Designing an antibody Fv against a DUF4325 domain-containing protein

The target was a DUF4325 domain-containing protein from Geodermatophilus.

Target sequence: MTVPAVLPPIEVPQLSGGRERARALVDGLADRMGGATIVVDFRRMVAGTPSFADELVTRVLVDGGAALLRAEHVSREFGEYLLEAARDHGVAERLQTA

Starting Fv, numbered sequentially along each chain: VH: QVQLQESGPGLVKPSETLSLTCTVSGFSLRRYVWHWVRQAPGKGLEWLGVIFSSGVALYNTPFTSRLTISVDTSKNQFSLKLSSVTAADTAVYYCARDDRHDSIHWGQGTLVTVSS VL: EIVLTQSPDFQSVTPKEKVTITCRASQSVLSALHWYQQKPDQSPKLLIKHASELLSGIPSRFSGSGSGTDFTLTINSLEAEDAATYYCQQGDDFSLTFGQGTKLEIK

Here is the predicted structure of the unmutated complex.
Amino acid sequence: MTVPAVLPPIEVPQLSGGRERARALVDGLADRMGGATIVVDFRRMVAGTPSFADELVTRVLVDGGAALLRAEHVSREFGEYLLEAARDHGVAERLQTA
Amino acid sequence: QVQLQESGPGLVKPSETLSLTCTVSGFSLRRYVWHWVRQAPGKGLEWLGVIFSSGVALYNTPFTSRLTISVDTSKNQFSLKLSSVTAADTAVYYCARDDRHDSIHWGQGTLVTVSS
Amino acid sequence: EIVLTQSPDFQSVTPKEKVTITCRASQSVLSALHWYQQKPDQSPKLLIKHASELLSGIPSRFSGSGSGTDFTLTINSLEAEDAATYYCQQGDDFSLTFGQGTKLEIK
Repeated sequence: MTVPAVLPPIEVPQLSGGRERARALVDGLADRMGGATIVVDFRRMVAGTPSFADELVTRVLVDGGAALLRAEHVSREFGEYLLEAARDHGVAERLQTA
Repeated sequence: QVQLQESGPGLVKPSETLSLTCTVSGFSLRRYVWHWVRQAPGKGLEWLGVIFSSGVALYNTPFTSRLTISVDTSKNQFSLKLSSVTAADTAVYYCARDDRHDSIHWGQGTLVTVSS
Repeated sequence: EIVLTQSPDFQSVTPKEKVTITCRASQSVLSALHWYQQKPDQSPKLLIKHASELLSGIPSRFSGSGSGTDFTLTINSLEAEDAATYYCQQGDDFSLTFGQGTKLEIK
């Protein structure tokens, strides 16, 4: 019997910009992402950038191999940034926005 | 083909408000982050501020009391107003798009002269 | 707040010689440092992004190096057309920080 790994939601900064900030949020989880559901909570975000979105998608879905990236409480604008990045990397089916 | 075009008066009197508009073609404002940068004659590049299509704007600290950046998504335009101008505000003003690949795409720039 | 300091402010250079321009960041920017060329009456032109990534169409005599706080732009064999002002730039997507510029002139 296999128990799925469940990680606590990742919280983002109020100003979510720069690839370095996105990378820093997820680097510590790299070895635990494969096959997992990674939840990111955008409740506190005031503004987020396309570069930040692209780096999250790359680190979680492309490099990390997560089964699902779930973006919770995401704005329409930033949700479109995530989806655009996921489409460009061919991983849109593994992205869920709410 | 031009993707970013600055427009507005080229001459502004001291103490008045400098007003510029950047018209964006080929890209939706919703997809990128939008900047204003200026360059006084013979001087370096000076970042003024940034705006998102949501209307959230951030300004360089020296300009927080005088600068307003706004967006009109229906016209695919964003604008700059700088109040209480002096000769020190004479510069070429650039609008710019910050893309997802850490590249800045610049407009042609427009010279604004502050003179009596 | 990050400050970028370039050196030198100005350099008069003989064609075919090697030119080195430095940019020092007040705190680490990892590899998020970019180089622009600007000729009179023109918009800045991106040459190198992420410290060392040469953009398509830029001559191979241009190169960049560095990480953290210390960065270098090198022109291995200066051409007359390289007379311009060069800027380093860094940003976190919510701000743009420019160095003060380095002006290169031909002797």

All structures and binding outcomes here were computed by a model, not measured.

1. The first step was heavy-chain R30F/R31K/F52Y/R100N. R30 had made a backbone hydrogen bond to target Y81, R31 had salt-bridged target E84, F52 had rested on target A47 and T49, and R100 had salt-bridged target D54 and D88. The call: predicted binding was sharply down. No reliable pose emerged, so contacts could not explain the result, although asparagine would lack the charge to pair with the two aspartates.

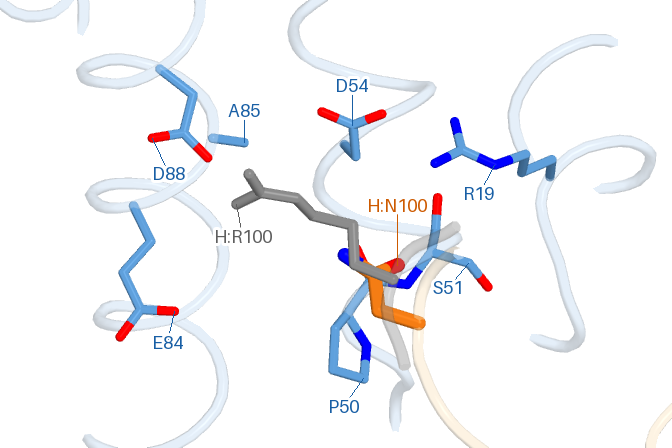
Heavy-chain R100N near target R19, D54 and D88, with the old side chain gray, the new one orange and target residues blue. Here and below, any dashes link polar atoms that lie close in one sampled model; the description keeps to bonds found in a majority of the models.

2. Heavy-chain R30S/R100S came with light-chain S31G/F94L. The arginines had the contacts just described, light-chain S31 had no steady partner, and F94 had covered target L15, S16, G17, A47 and T49. Predicted association was disfavored relative to the working design, still the starting Fv. The pose shifted, heavy-chain S100 kept only a backbone hydrogen bond to target S51, and light-chain L94 lost target S16. The missing salt bridges were a likely cost.

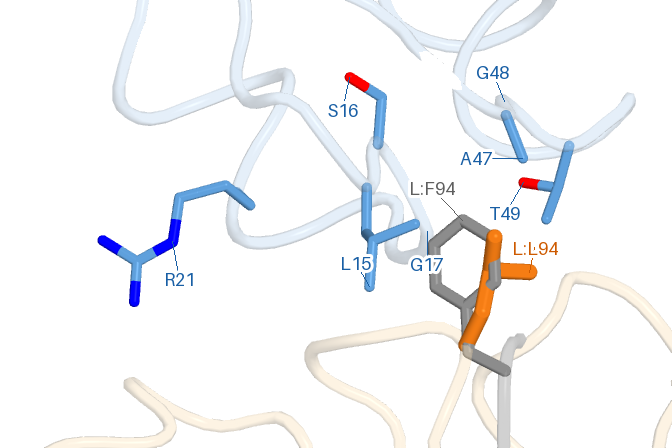
Light-chain F94L beside target L15, S16, G17, A47 and T49.

3. Heavy-chain Y32D/S53D/S54R accompanied light-chain D93Y. Y32 had grazed target P50 and Y81, S53 had hydrogen-bonded to target E77, and S54 had brushed it. Light-chain D93 had hydrogen-bonded to target G18 and T49. Upon these swaps, the complex was predicted to form far less readily. The pose was too uncertain to interpret, though an aspartate beside target E77 might have been repelled.

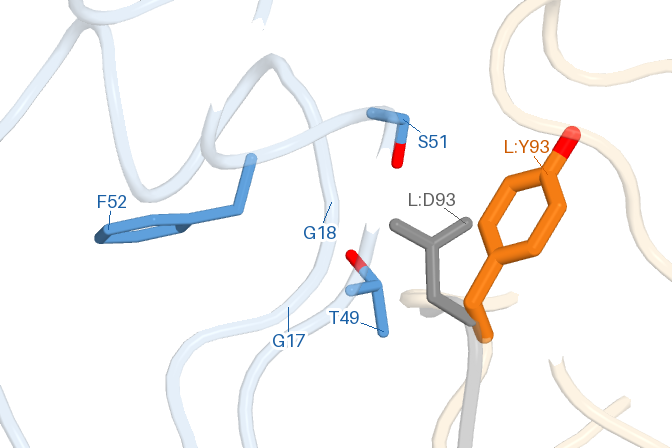
Light-chain D93Y near target G17, G18 and T49.

4. Heavy-chain R31S/S54G replaced the salt-bridge partner of target E84 and a serine that skimmed target E77. In the model, this variant engaged the target less strongly than the working design. Both new residues made only faint contact, and heavy-chain R100 lost its hydrogen bond to target S51 and its packing against D88. These losses may have mattered alongside the broken salt bridge.

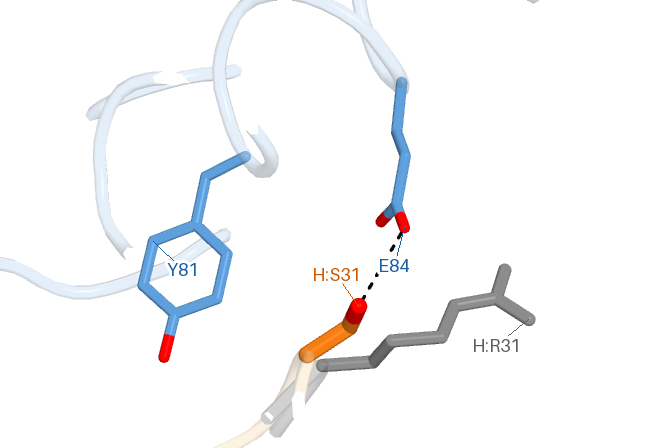
Heavy-chain R31S beside target Y81 and E84.

5. Heavy-chain R31Y/S53E/S54F/L58F changed the partner of target E84, both serines beside target E77, and a leucine lying against target L15. The call for these swaps was a large drop in predicted binding. With no dependable pose, the cause remained open. Charge repulsion or crowding near target E77 was one possibility.

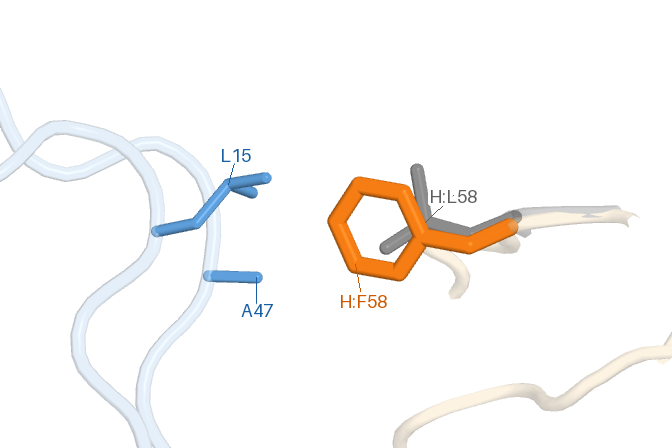
Heavy-chain L58F near target L15 and A47, with the variant laid onto the earlier pose.

6. Heavy-chain F52D/R100Y replaced the ring on target A47 and T49 and the arginine paired with target D54 and D88. For this binder, computed association was disfavored relative to the working design. The Fv sat differently, with Y100 against target A47 and G48 and hydrogen-bonded to the V46 backbone, while heavy-chain D52 hardly reached the target. Losing the charged anchor probably helped displace it.

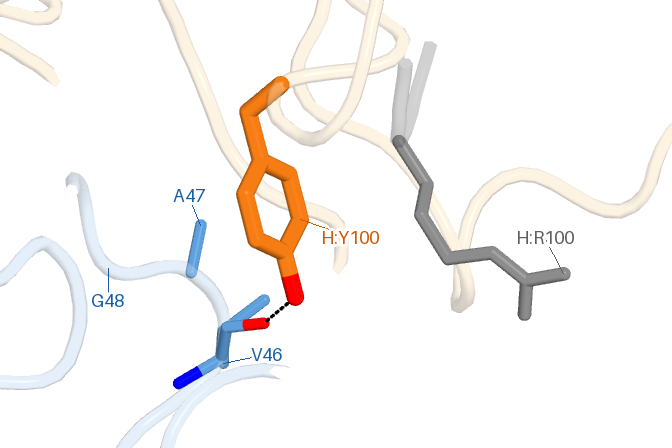
Heavy-chain R100Y near target V46, A47 and G48, with the old binder laid onto the new pose.

7. Heavy-chain R31G/F52L changed the CDR-H1 arginine paired with target E84 and the CDR-H2 ring on target A47 and T49. The modelled complex formed more readily, and this became the working design. G31 only grazed the target, but L52 lay against target E77, and heavy-chain S54 gained a hydrogen bond to that glutamate. The smaller leucine may have let CDR-H2 settle there, although neither swap was tested alone.

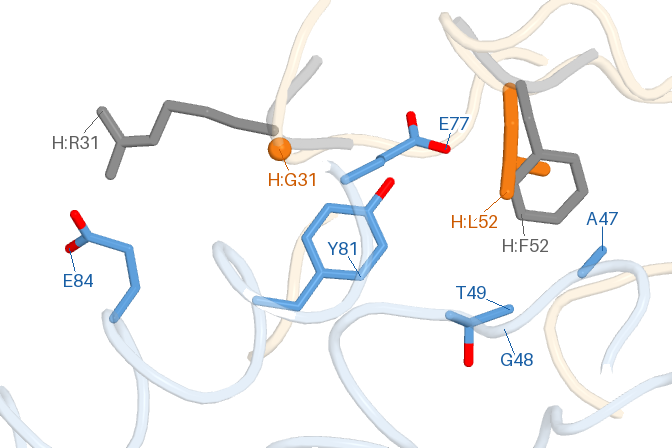
Heavy-chain R31G/F52L among target A47, T49, E77, Y81 and E84.

8. Next came heavy-chain R30K/L52Q. By then R30 salt-bridged target E80 while sitting near the like charge of target R76, and L52 leaned on target E77. The variant was predicted to engage the target more strongly than the working design, and replaced it. K30 had no steady contact, whereas Q52 kept the packing and added hydrogen bonds to target E77 and Y81. An amide plausibly suited these polar neighbors, outweighing lost light-chain hydrogen bonds to target G18 and T49. Less repulsion from target R76 may also have helped.

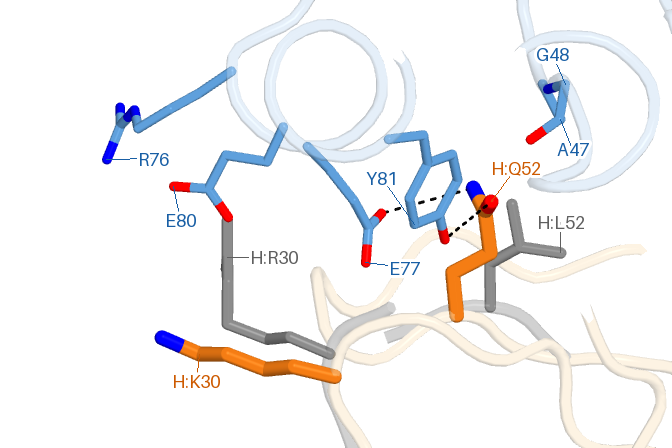
Heavy-chain R30K/L52Q near target R76, E77, E80 and Y81.

9. Heavy-chain G31R/Q52F restored two starting residues. G31 had brushed target P50 and Y81, and Q52 had hydrogen-bonded to target E77 and Y81. The call: computed binding was far down. R31 made only glancing contacts, F52 returned to target A47 and T49, and heavy-chain S54 lost its hold on target E77. This suggested that the polar network around E77 was worth more than the aromatic packing.

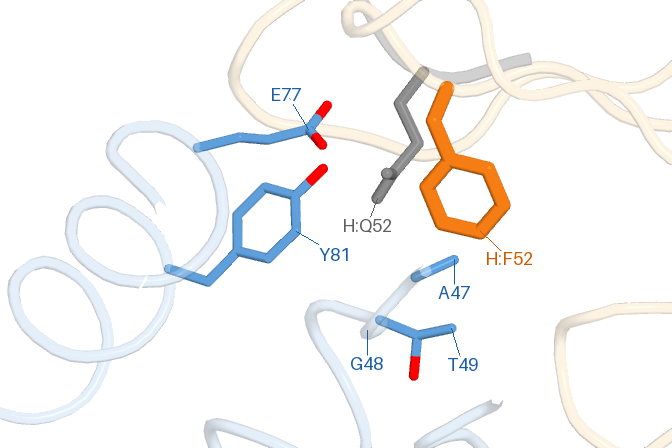
Heavy-chain Q52F among target A47, T49, E77 and Y81.

10. Light-chain D92Y/F94L altered CDR-L3. D92 had salt-bridged target R21 and made a backbone hydrogen bond with G17, while F94 had covered target G17, A47, G48 and T49. Predicted association was less favorable than for the working design. Y92 lay against target R21, L94 retained much of the loop packing, and light-chain L30 lost contact with R21. Giving up the charge pair was a likely cost, though the smaller residue at 94 could have contributed.

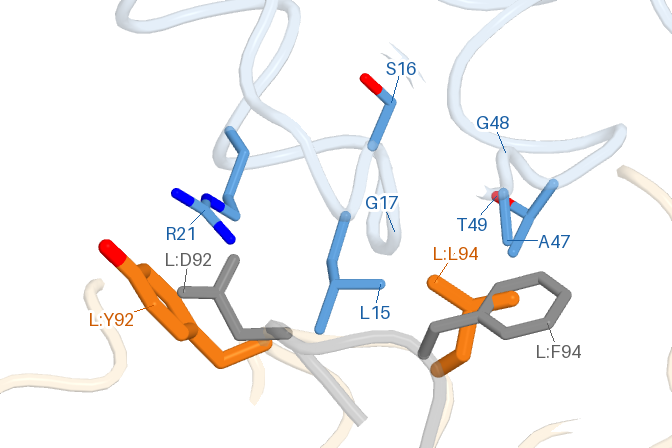
Light-chain D92Y/F94L near target L15, G17, R21, A47 and T49.

11. Heavy-chain R100Y was combined with light-chain H50R. R100 had paired with target D54 and D88, and H50 had touched target R19 and hydrogen-bonded to E20. Upon these swaps, the modelled complex formed much less readily. In a different pose, Y100 rested on target A47 and R50 found no steady partner. As in step 6, tyrosine apparently could not replace the arginine anchor, and the new light-chain charge may have been unwelcome near target R19.

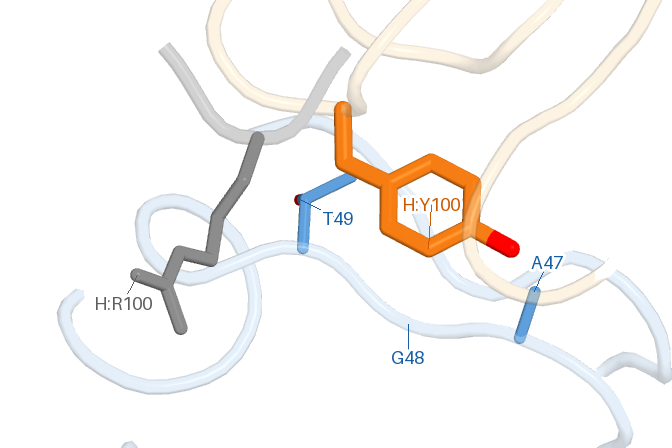
Heavy-chain R100Y near target A47, G48 and T49, with the old binder laid onto the new pose.

12. Heavy-chain G31R/A57T/D98T came with light-chain S31K. G31 had skimmed target P50 and Y81, A57 and D98 had no steady target contact, and light-chain S31 had grazed target E20. This variant was predicted to engage the target more strongly, and all four swaps entered the working design. Heavy-chain R31 salt-bridged target E84, light-chain K31 packed against target E20, and neither threonine made steady contact. Positive side chains beside acidic residues plausibly helped, even though heavy-chain D102 lost its salt bridge to target R19. Indirect effects of the threonines remained possible. G31R had also appeared in step 9, pointing toward Q52F as the likelier liability there.

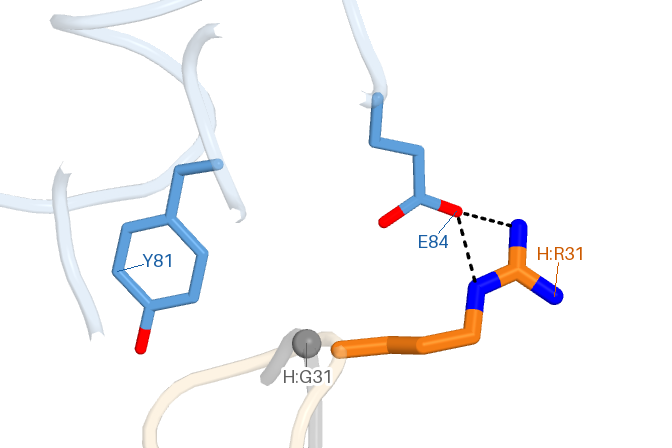
Heavy-chain G31R beside target Y81 and E84.

13. The next step was heavy-chain V33M/Q52R/H101D/D102L. V33 and H101 had made only light contacts, Q52 had hydrogen-bonded to target E77 and Y81, and D102 to target R19 and S51. The call was a steep fall in predicted binding. The Fv adopted another pose, with M33 on target L15, R52 on target V46, and D101 and L102 making little or no contact. Removing hydrogen bonds from two loops at once probably undermined the earlier arrangement.

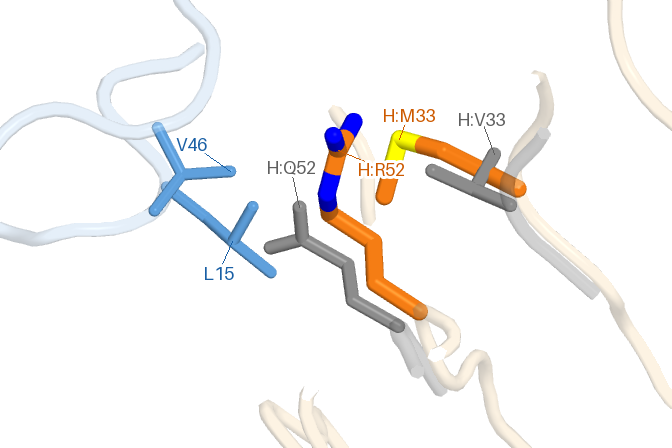
Heavy-chain V33M/Q52R near target L15 and V46, with the old binder laid onto the new pose.

14. Heavy-chain K30R was paired with light-chain D93G. K30 had only brushed target Y81, and D93 target L15. Computed association was strongly disfavored relative to the working design. Both new residues made faint contacts. Despite gains elsewhere, heavy-chain Q52 lost its hydrogen bond to target E77, and light-chain L30 and K31 lost packing against target R21 and E20, respectively. The swapped residues' own contacts did not explain so large a drop, but glycine may have loosened CDR-L3.

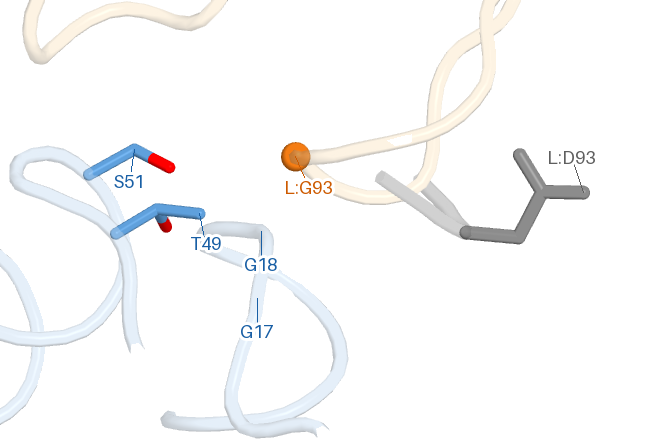
Light-chain D93G near target G17, G18, T49 and S51, with the old binder laid onto the new pose.

15. Heavy-chain R100H/H101Y altered CDR-H3, where R100 had salt-bridged target D54 and D88 and H101 had grazed target R19 and S51. The complex was predicted to form far less readily. No trustworthy pose was available, but histidine, shorter and mostly neutral, was unlikely to sustain both salt bridges.

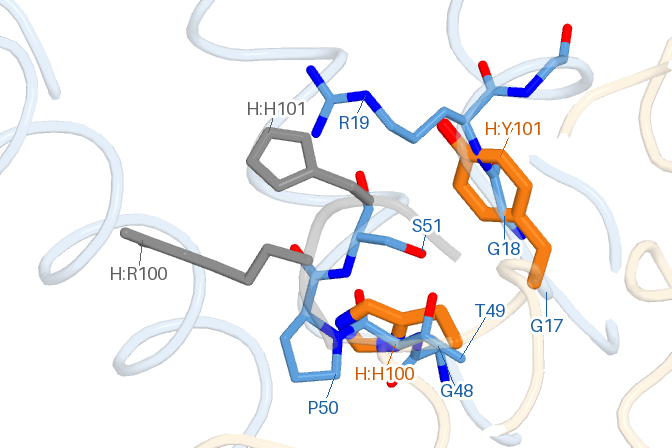
Heavy-chain R100H/H101Y near target R19, P50 and S51, with the variant laid onto the earlier pose.

The best design came from step 12 and was predicted to bind far better than the start, with a confidently modelled interface. It carried heavy-chain R30K/F52Q/A57T/D98T and light-chain S31K.

Final sequence: VH: QVQLQESGPGLVKPSETLSLTCTVSGFSLKRYVWHWVRQAPGKGLEWLGVIQSSGVTLYNTPFTSRLTISVDTSKNQFSLKLSSVTAADTAVYYCARTDRHDSIHWGQGTLVTVSS VL: EIVLTQSPDFQSVTPKEKVTITCRASQSVLKALHWYQQKPDQSPKLLIKHASELLSGIPSRFSGSGSGTDFTLTINSLEAEDAATYYCQQGDDFSLTFGQGTKLEIK

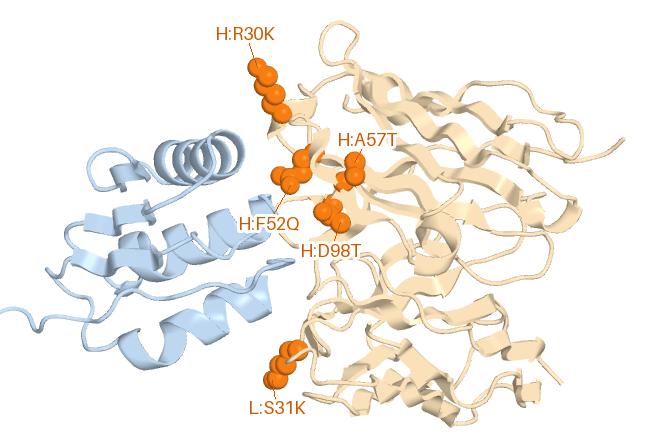
The whole final complex, with the target pale blue, the binder pale orange and side chains that differ from the start as orange spheres.

On the heavy chain, the predictions favored arginine at 100 to pair with target D54 and D88, and glutamine at 52 with serines at 53 and 54 to hydrogen-bond around target E77. Heavy-chain D102 supplied hydrogen bonds to target R19 and S51. Arginine at heavy-chain 31 could pair with target E84, although improved designs had also carried glycine there.

On the light chain, they favored lysine at 31 and histidine at 50 beside target E20, aspartate at 92 opposite target R21, and phenylalanine at 94 across the target loops bearing L15 and A47 to T49. Light-chain D93 seemed worth keeping despite its slight contact.

The predictions went against every variant that replaced heavy-chain R100, put an acid at heavy-chain 53, or changed light-chain 92 to 94. Because swaps always came in groups, these preferences for individual residues remained inferences.